Student: The target is phospholipase A2 OS2, from the venom of the coastal taipan, Oxyuranus scutellatus scutellatus.

Its sequence is: NLAQFGFMIRCANGGSRSPLDYTDYGCYCGKGGRGTPVDDLDRCCQVHDECYGEAEKRLGCSPFVTLYSWKCYGKAPSCNTKTDCQRFVCNCDAKAAECFARSPYQKKNWNINTKARCK

The starting binder is an antibody Fv: VH: QVQLVQSGAEVKKPGSSVKVSCKASGGIFSDDTISWVRQAPGQGLEYLGYILPKYGDANYNEKFKGRVTITADKSTSTAYMELSSLRSEDTAVYYCARELLGRIMLLLSLAVWGQGTMVTVSS VL: DVVMTQSPLSLPVTLGQPASISCRSSQSDPSELPFIVLNWFQQRPGQSPRRLIYKFSPRDSGVPDRFSGSGSGTDFTLKISRVEAEDVGVYYCMQVLLTTPTFGQGTKLEIK

Co-folded model of the target and the binder:
Amino acid sequence: NLAQFGFMIRCANGGSRSPLDYTDYGCYCGKGGRGTPVDDLDRCCQVHDECYGEAEKRLGCSPFVTLYSWKCYGKAPSCNTKTDCQRFVCNCDAKAAECFARSPYQKKNWNINTKARCK
Amino acid sequence: QVQLVQSGAEVKKPGSSVKVSCKASGGIFSDDTISWVRQAPGQGLEYLGYILPKYGDANYNEKFKGRVTITADKSTSTAYMELSSLRSEDTAVYYCARELLGRIMLLLSLAVWGQGTMVTVSS
Amino acid sequence: DVVMTQSPLSLPVTLGQPASISCRSSQSDPSELPFIVLNWFQQRPGQSPRRLIYKFSPRDSGVPDRFSGSGSGTDFTLKISRVEAEDVGVYYCMQVLLTTPTFGQGTKLEIK
């Protein structure tokens, strides 16, 4: 679920950046969006949106509330859940968390005017 | 413009139930989180619970255990809050509030509020 | 349960002077503190509450820049740099920890 995703983000970056920093970033991070991602981090969020969309469409999952099982090994989030929905959503989140950790964070892309810039 | 319009004031007897509606306009209703908050006369704000209309999942404040039910009808873009076994201390203004469903954390930050619905519980 | 404690509960202020409202969370678990989200609301007399500040410091559209939010961990502050007559009302903080929102008691701001 979304709380677990927040903990995965913290796992992958070793606590160096609060998950809250990703809740209003670029065109895609924090809410569903459109337009061209503004940077690599925003592209991570676009891919995550698409992953959630696939979970909903193909498996009928509820990604925001699906409770899965996972563990943090070093800085590597690892899914150990068994149902199709839980595994799919967990993998969406784990991939995004790792993508966030390796992508530069640009303060100028926090809280942008999505109405003007995300077409 | 995102707006929430609530049903009108109600007078109820103890032991009965009340169902307050909250019609959303603007935006896409299934992208919302709809929360319910109440305020007794002269008192502070008290959170009741929320619903995710996209999934139909609701979550409740434990204080109201078993008495509150929150539902949504996507076809009419309307959320409902029903409170049963009414007592005089349930007399309050009941508000709905909305926030866009966040992907990274469920923020519940109550961005837009309805006008409020006065519910009076008296014999 | 987590409680949010506001102080002061009553705040008389002279027009044009600064005002400061504090809010403290009773949450003590260090592993959960990074997930606290803090919001501020204004309720003018006879009106619905209005969000002023969300996620600690960003202001809602139309909120004057004399309002600022700050704080971390369990201690948070709303500041008004110069109080105007239209600022009269009750101010609430609200913590969200995961899926659990909790309001403070409110602070009544009055012009003296």

Where do they meet?

Tutor: The site takes in the target's first helix, from Leu2 to Arg10, a helical stretch from Pro19 to Thr23, the loop around Gly30, and a patch formed by Glu56, Phe64 and Val65. Binder residues are labelled heavy or light, and numbering runs sequentially along each chain. All structures and binding outcomes here are computed predictions, not measurements.

Student: Determine whether binding rises after heavy I104S.

Tutor: No, it is predicted to fall. Heavy Ile104, in CDR-H3, nestles among the target's Phe5, Tyr22, Thr23, Cys29, Gly30 and Phe100. With serine, the binder cannot be placed reliably. A side chain so small and polar probably fills this largely hydrophobic recess poorly. The starting design remains the running best.

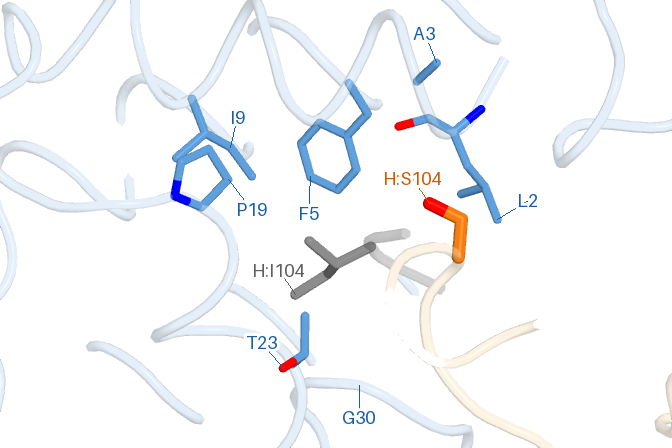
Heavy I104S is overlaid on the earlier pose near target Phe5, Thr23 and Gly30, with the old side chain gray, the new one orange and target residues blue. Dashes in these pictures mark polar contacts in a single prediction; a bond that most other predictions lack is treated as absent in the text.

Student: Is binding lost with heavy L101F?

Tutor: Yes, predicted binding declines. Heavy Leu101, also in CDR-H3, rests against the target's Phe64, whereas the variant yields no dependable complex. Phenylalanine is hydrophobic too, so the difficulty may be its larger, rigid ring. Leucine stays.

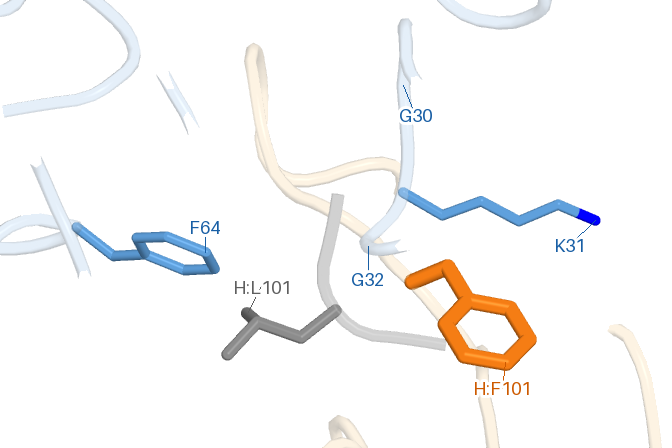
Heavy L101F is overlaid on the earlier pose beside target Gly30, Lys31, Gly32 and Phe64.

Student: How does heavy L52I rate as a change to binding?

Tutor: Harmful, most likely, according to the prediction. Heavy Leu52 in CDR-H2 only grazes the target's Val65, yet isoleucine leaves the binder's placement uncertain. So faint a contact does not explain the result, and the mutation is dropped.

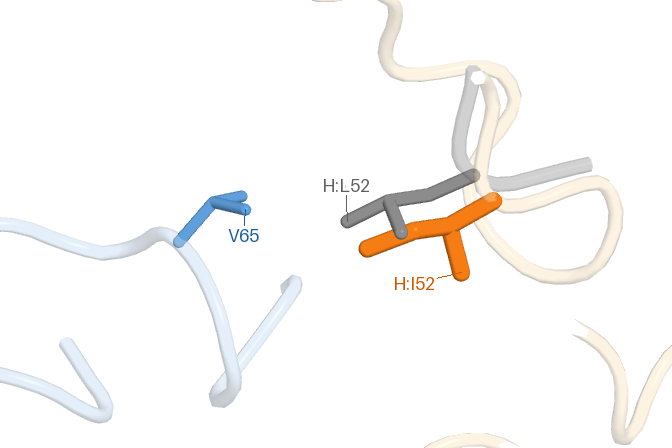
Heavy L52I is shown with target Val65.

Student: Does heavy K54R sacrifice binding strength?

Tutor: No, modelled strength improves. Heavy Lys54 in CDR-H2 forms a salt bridge with the target's Glu56. Arginine keeps that bridge and also lies against Phe64, plausibly helped by its longer reach and flat charged end. Elsewhere, heavy Ile104 loses contact with target Thr23, and light Leu98 with target Ala3, but this variant still becomes the running best.

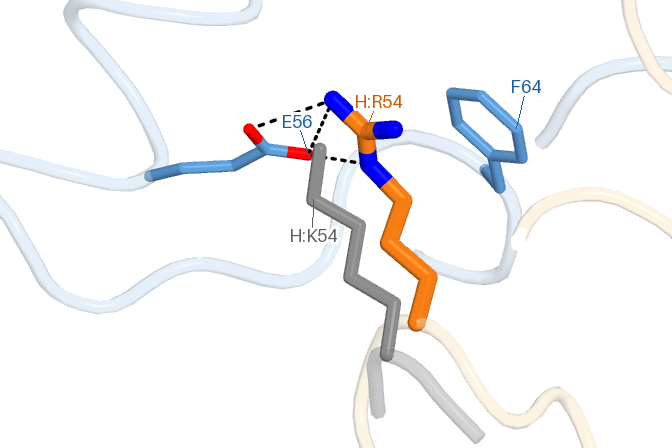
Heavy K54R is shown with target Glu56 and Phe64.

Student: Does binding rise after heavy G102N?

Tutor: Yes, predicted binding rises sharply. Heavy Gly102 in CDR-H3 scarcely reaches the target's Leu2 and Phe64. Asparagine hydrogen-bonds to the backbone of target Thr23 and fits against Thr23 and Gly30. Thr23 also regains its contact with heavy Ile104 and picks up a hydrogen bond from light Lys55. The amide seems to anchor the loop where glycine has no side chain to offer. The mutation is carried forward.

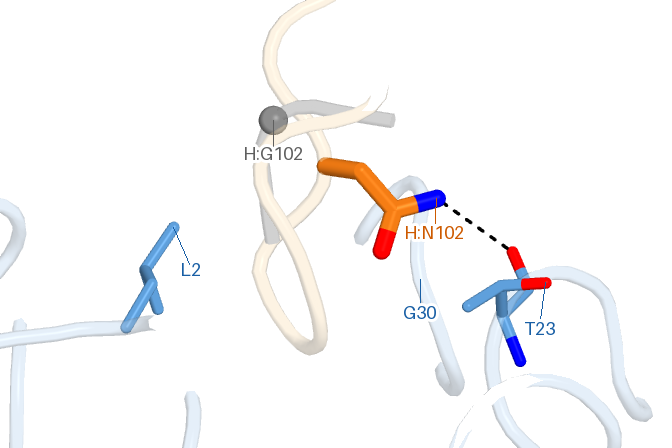
Heavy G102N is shown with target Leu2, Thr23 and Gly30.

Student: Is binding lost with heavy L107W?

Tutor: Yes, it is expected to decline. Either side chain at this CDR-H3 position meets the target's Thr23, and light Val37 even gains contact with target Leu20. The contacts leave the decline unexplained, though the bulky indole may be awkward for the loop. Leucine is retained.

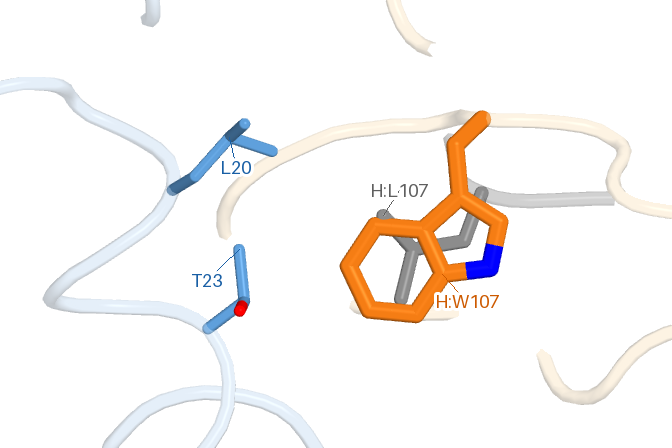
Heavy L107W is shown with target Leu20 and Thr23.

Student: Rate light F35R for its effect on binding.

Tutor: Most likely harmful, as modelled. Light Phe35 in CDR-L1 spreads across the target's Gly6, Phe7, Arg10 and Pro19, while arginine keeps only Phe7. It probably covers that surface less well, and it may bring a positive charge close to Arg10. The running best is unchanged.

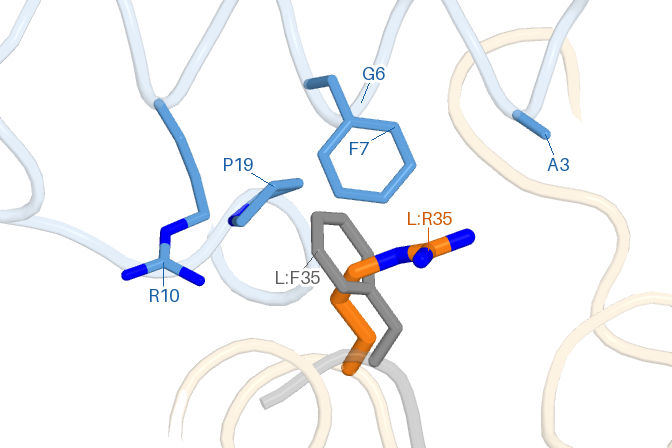
Light F35R is shown with target Gly6, Phe7, Arg10 and Pro19.

Student: Do heavy D57Y and light E32L together sacrifice binding strength?

Tutor: No, computed strength improves. Heavy Asp57 in CDR-H2 only brushes the target's Val65, whereas tyrosine settles against it, a natural pairing of ring and nonpolar side chain. Light position 32, in CDR-L1, has no consistent target contact before or after, and light Val37 gains contact with target Leu20. Both mutations remove a negative charge, and neither can be credited alone. Both join the running best.

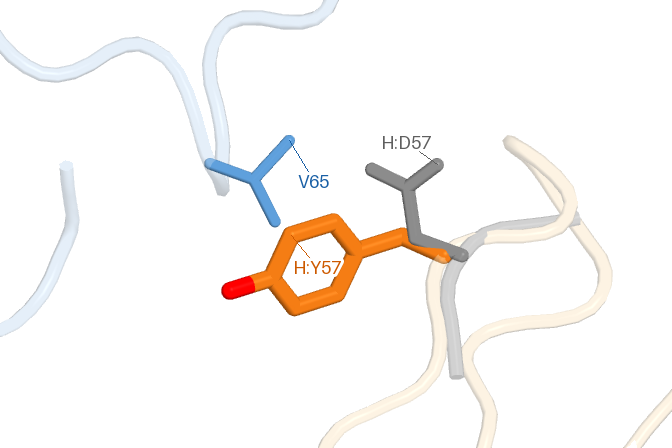
Heavy D57Y is shown with target Val65.

Student: Determine whether binding rises after heavy L106P.

Tutor: No, it stays flat in the prediction. Heavy Leu106 in CDR-H3 now only skims the target's Leu2. Proline sits more closely against it, and heavy Met105 gains contact with target Thr23, but these additions bring no clear advantage. Leucine stays.

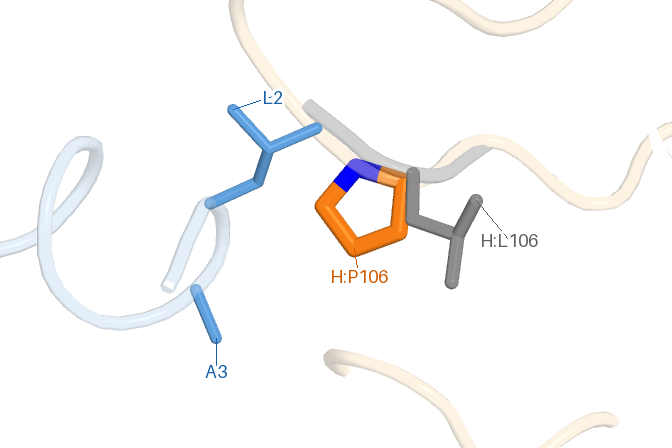
Heavy L106P is shown with target Leu2 and Ala3.

Student: Is binding lost with heavy N102S?

Tutor: Yes, modelled binding declines. Serine loses asparagine's hydrogen bond to the target's Thr23 backbone and makes only glancing contact with Leu2, Thr23 and Gly30. Heavy Arg103 also stops packing against target Gly30, although heavy Ile104 gains target Phe5. Serine is polar but apparently too short to do the same job, so asparagine is kept.

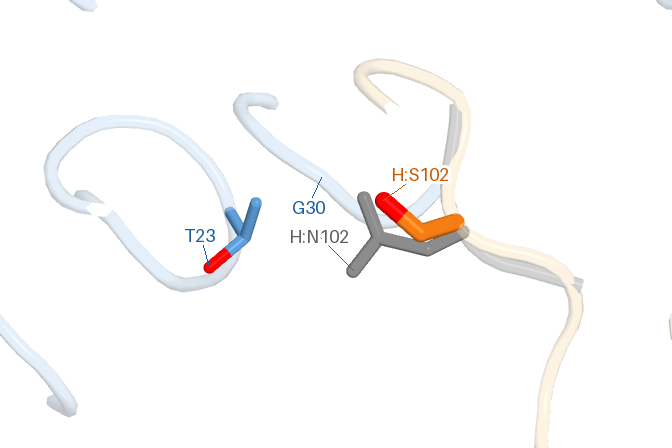
Heavy N102S is shown with target Thr23 and Gly30.

Student: How would you rate heavy Y57F?

Tutor: Neutral for predicted binding, most likely. Phenylalanine leans on the target's Val65 just as tyrosine does, which suggests that the hydroxyl contributes little. The running best keeps tyrosine.

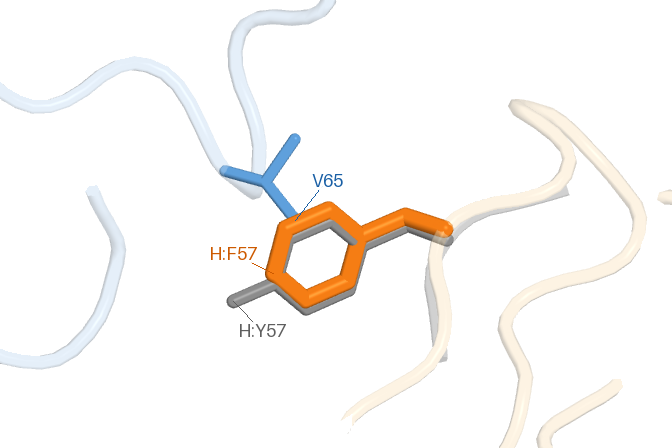
Heavy Y57F is shown with target Val65.

Student: Does pairing heavy L101H with light V37P sacrifice binding strength?

Tutor: Yes, a great deal of predicted strength is sacrificed. Heavy His101 still meets the target's Phe64, and light Pro37 in CDR-L1 still meets its Leu20. Heavy Tyr55 loses contact with target Val65, while heavy Met105 gains target Thr23 and light Lys55 gains target Leu20. These shifts hardly account for so large a drop. Histidine may suit Phe64 poorly, or proline may strain its loop, but the effects cannot be separated. Neither mutation is kept.

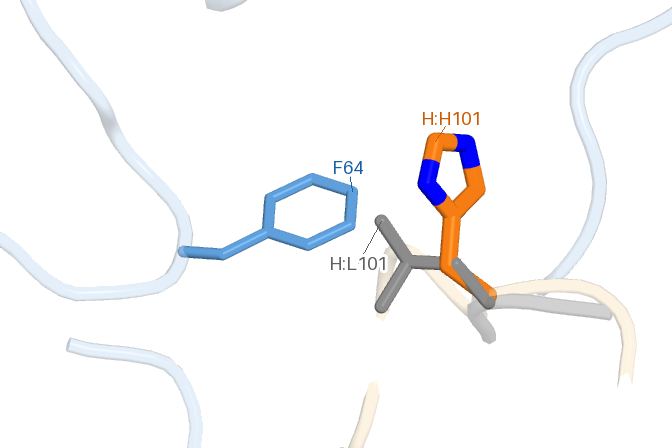
Heavy L101H is shown with target Phe64.

Student: Does binding rise after heavy I104T?

Tutor: No, computed binding stays about level. In the running best, heavy Ile104 touches the target's Tyr22, Thr23 and Phe100. Threonine gives up Phe100 but hydrogen-bonds to the backbones of Tyr22 and Gly30, and heavy Met105 gains target Thr23. The new bonds may offset the lost packing. Unlike the serine in the earlier variant, threonine also keeps a branched shape and a methyl group. Isoleucine remains in place.

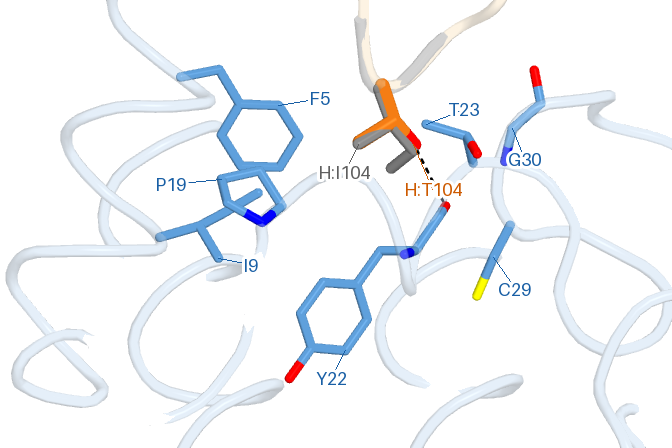
Heavy I104T is shown with target Phe5, Tyr22, Thr23 and Gly30.

Student: Is binding lost with heavy L52K plus heavy Y55F?

Tutor: Yes, it is predicted to decline steeply. Heavy Tyr55 in CDR-H2 hydrogen-bonds to the target's Glu56 and lies against that residue and the stretch from Ser62 to Val65, while heavy Leu52 just reaches Val65. The variant has no trustworthy bound arrangement. Phenylalanine cannot make that hydrogen bond, and lysine puts a charge near a nonpolar patch, so either or both could be responsible. The pair is discarded.

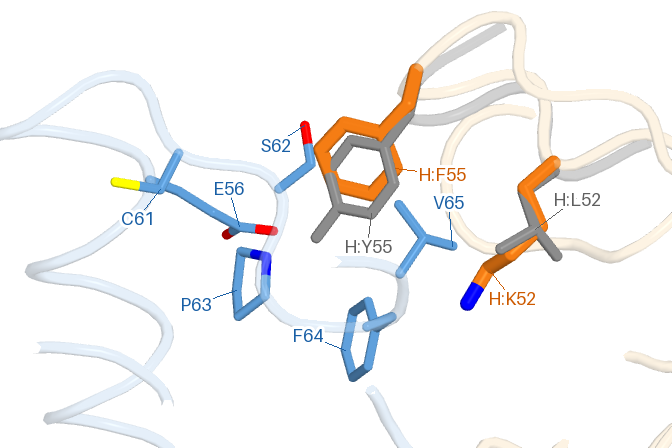
Heavy L52K and Y55F are overlaid on the earlier pose near target Glu56 and Cys61 through Val65.

Student: Rate heavy Y57H as a change to binding.

Tutor: Most likely neutral, going by the prediction. Histidine maintains the contact with the target's Val65. Three different rings now fare alike here, so the position seems undemanding about which one it carries. Tyrosine stays.

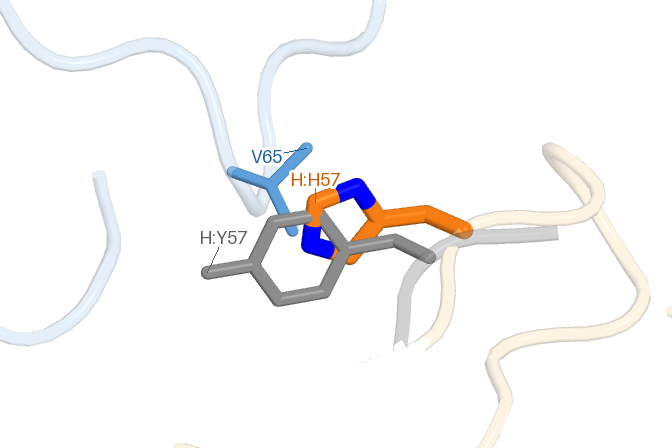
Heavy Y57H is shown with target Val65.

Student: Does heavy M105Y sacrifice binding strength?

Tutor: Yes, modelled strength is sacrificed. Heavy Met105 in CDR-H3 lies across the target's Pro19 and Leu20. Tyrosine holds only Leu20, although heavy Ile104 gains target Phe5. A flexible methionine probably follows this surface better than a stiff ring, and it is retained.

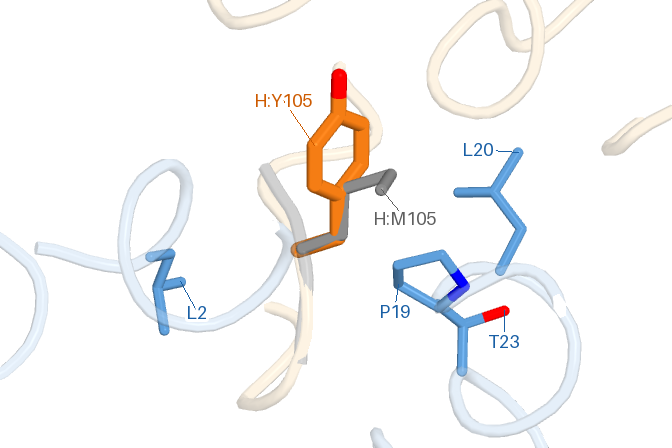
Heavy M105Y is shown with target Leu2, Pro19, Leu20 and Thr23.

Student: Determine whether binding rises after heavy L106F.

Tutor: No, it is expected to stay flat. Phenylalanine turns leucine's marginal contact with the target's Leu2 into a fuller one, and heavy Met105 gains target Thr23. As with proline here, more contact brings no evident benefit, so the running best stands.

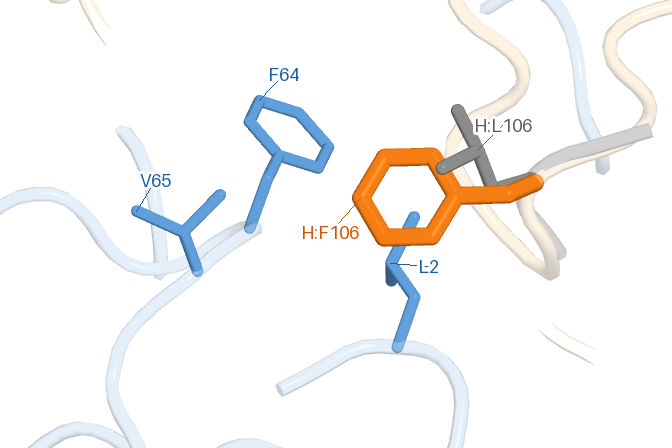
Heavy L106F is shown with target Leu2, Phe64 and Val65.

Student: Which design is best overall?

Tutor: The one carrying heavy K54R, D57Y and G102N with light E32L. It is predicted to bind far better than the start, and its interface is modelled with confidence.

Its sequence is: VH: QVQLVQSGAEVKKPGSSVKVSCKASGGIFSDDTISWVRQAPGQGLEYLGYILPRYGYANYNEKFKGRVTITADKSTSTAYMELSSLRSEDTAVYYCARELLNRIMLLLSLAVWGQGTMVTVSS VL: DVVMTQSPLSLPVTLGQPASISCRSSQSDPSLLPFIVLNWFQQRPGQSPRRLIYKFSPRDSGVPDRFSGSGSGTDFTLKISRVEAEDVGVYYCMQVLLTTPTFGQGTKLEIK

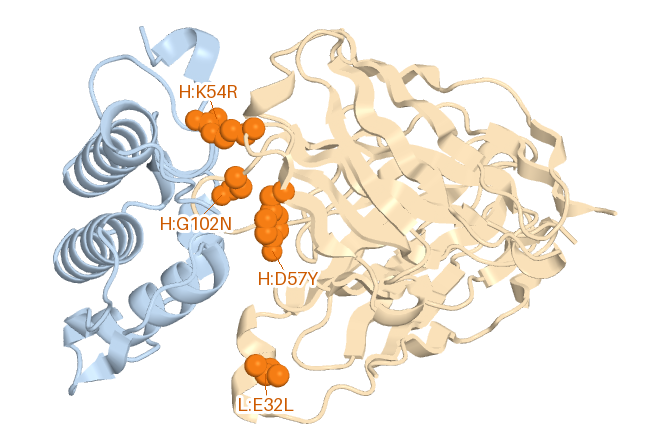
The whole final complex is shown with the target pale blue, the binder pale orange and the side chains that differ from the start as orange spheres.

Student: What does this target want from a binder?

Tutor: The predictions favor a CDR-H3 that combines hydrogen bonds to the target's backbone with well-fitted packing. Heavy Asn102 reaches the backbone of target Thr23, and heavy Arg103 pairs backbone to backbone with target Gly30. Heavy position 104 suits a branched residue, isoleucine or threonine. Heavy Leu101 against target Phe64 and heavy Met105 across target Pro19 and Leu20 both fare better than the aromatic replacements tried.

In CDR-H2, they favor heavy Arg54 and Tyr55, each engaging both Glu56 and Phe64 on the target, with leucine kept at heavy 52. Heavy 57 accepts several rings beside target Val65, and heavy 106 in CDR-H3 is similarly tolerant. Light Phe35 supplies an aromatic face for the target's first helix, while light Val37 and Phe56 cover its Leu20.

The predictions argue against glycine or serine at heavy 102, serine at heavy 104, large rings at heavy 101, 105 or 107, and arginine at light 35. They also weigh strongly against two combinations, heavy L101H with light V37P, and heavy L52K with heavy Y55F.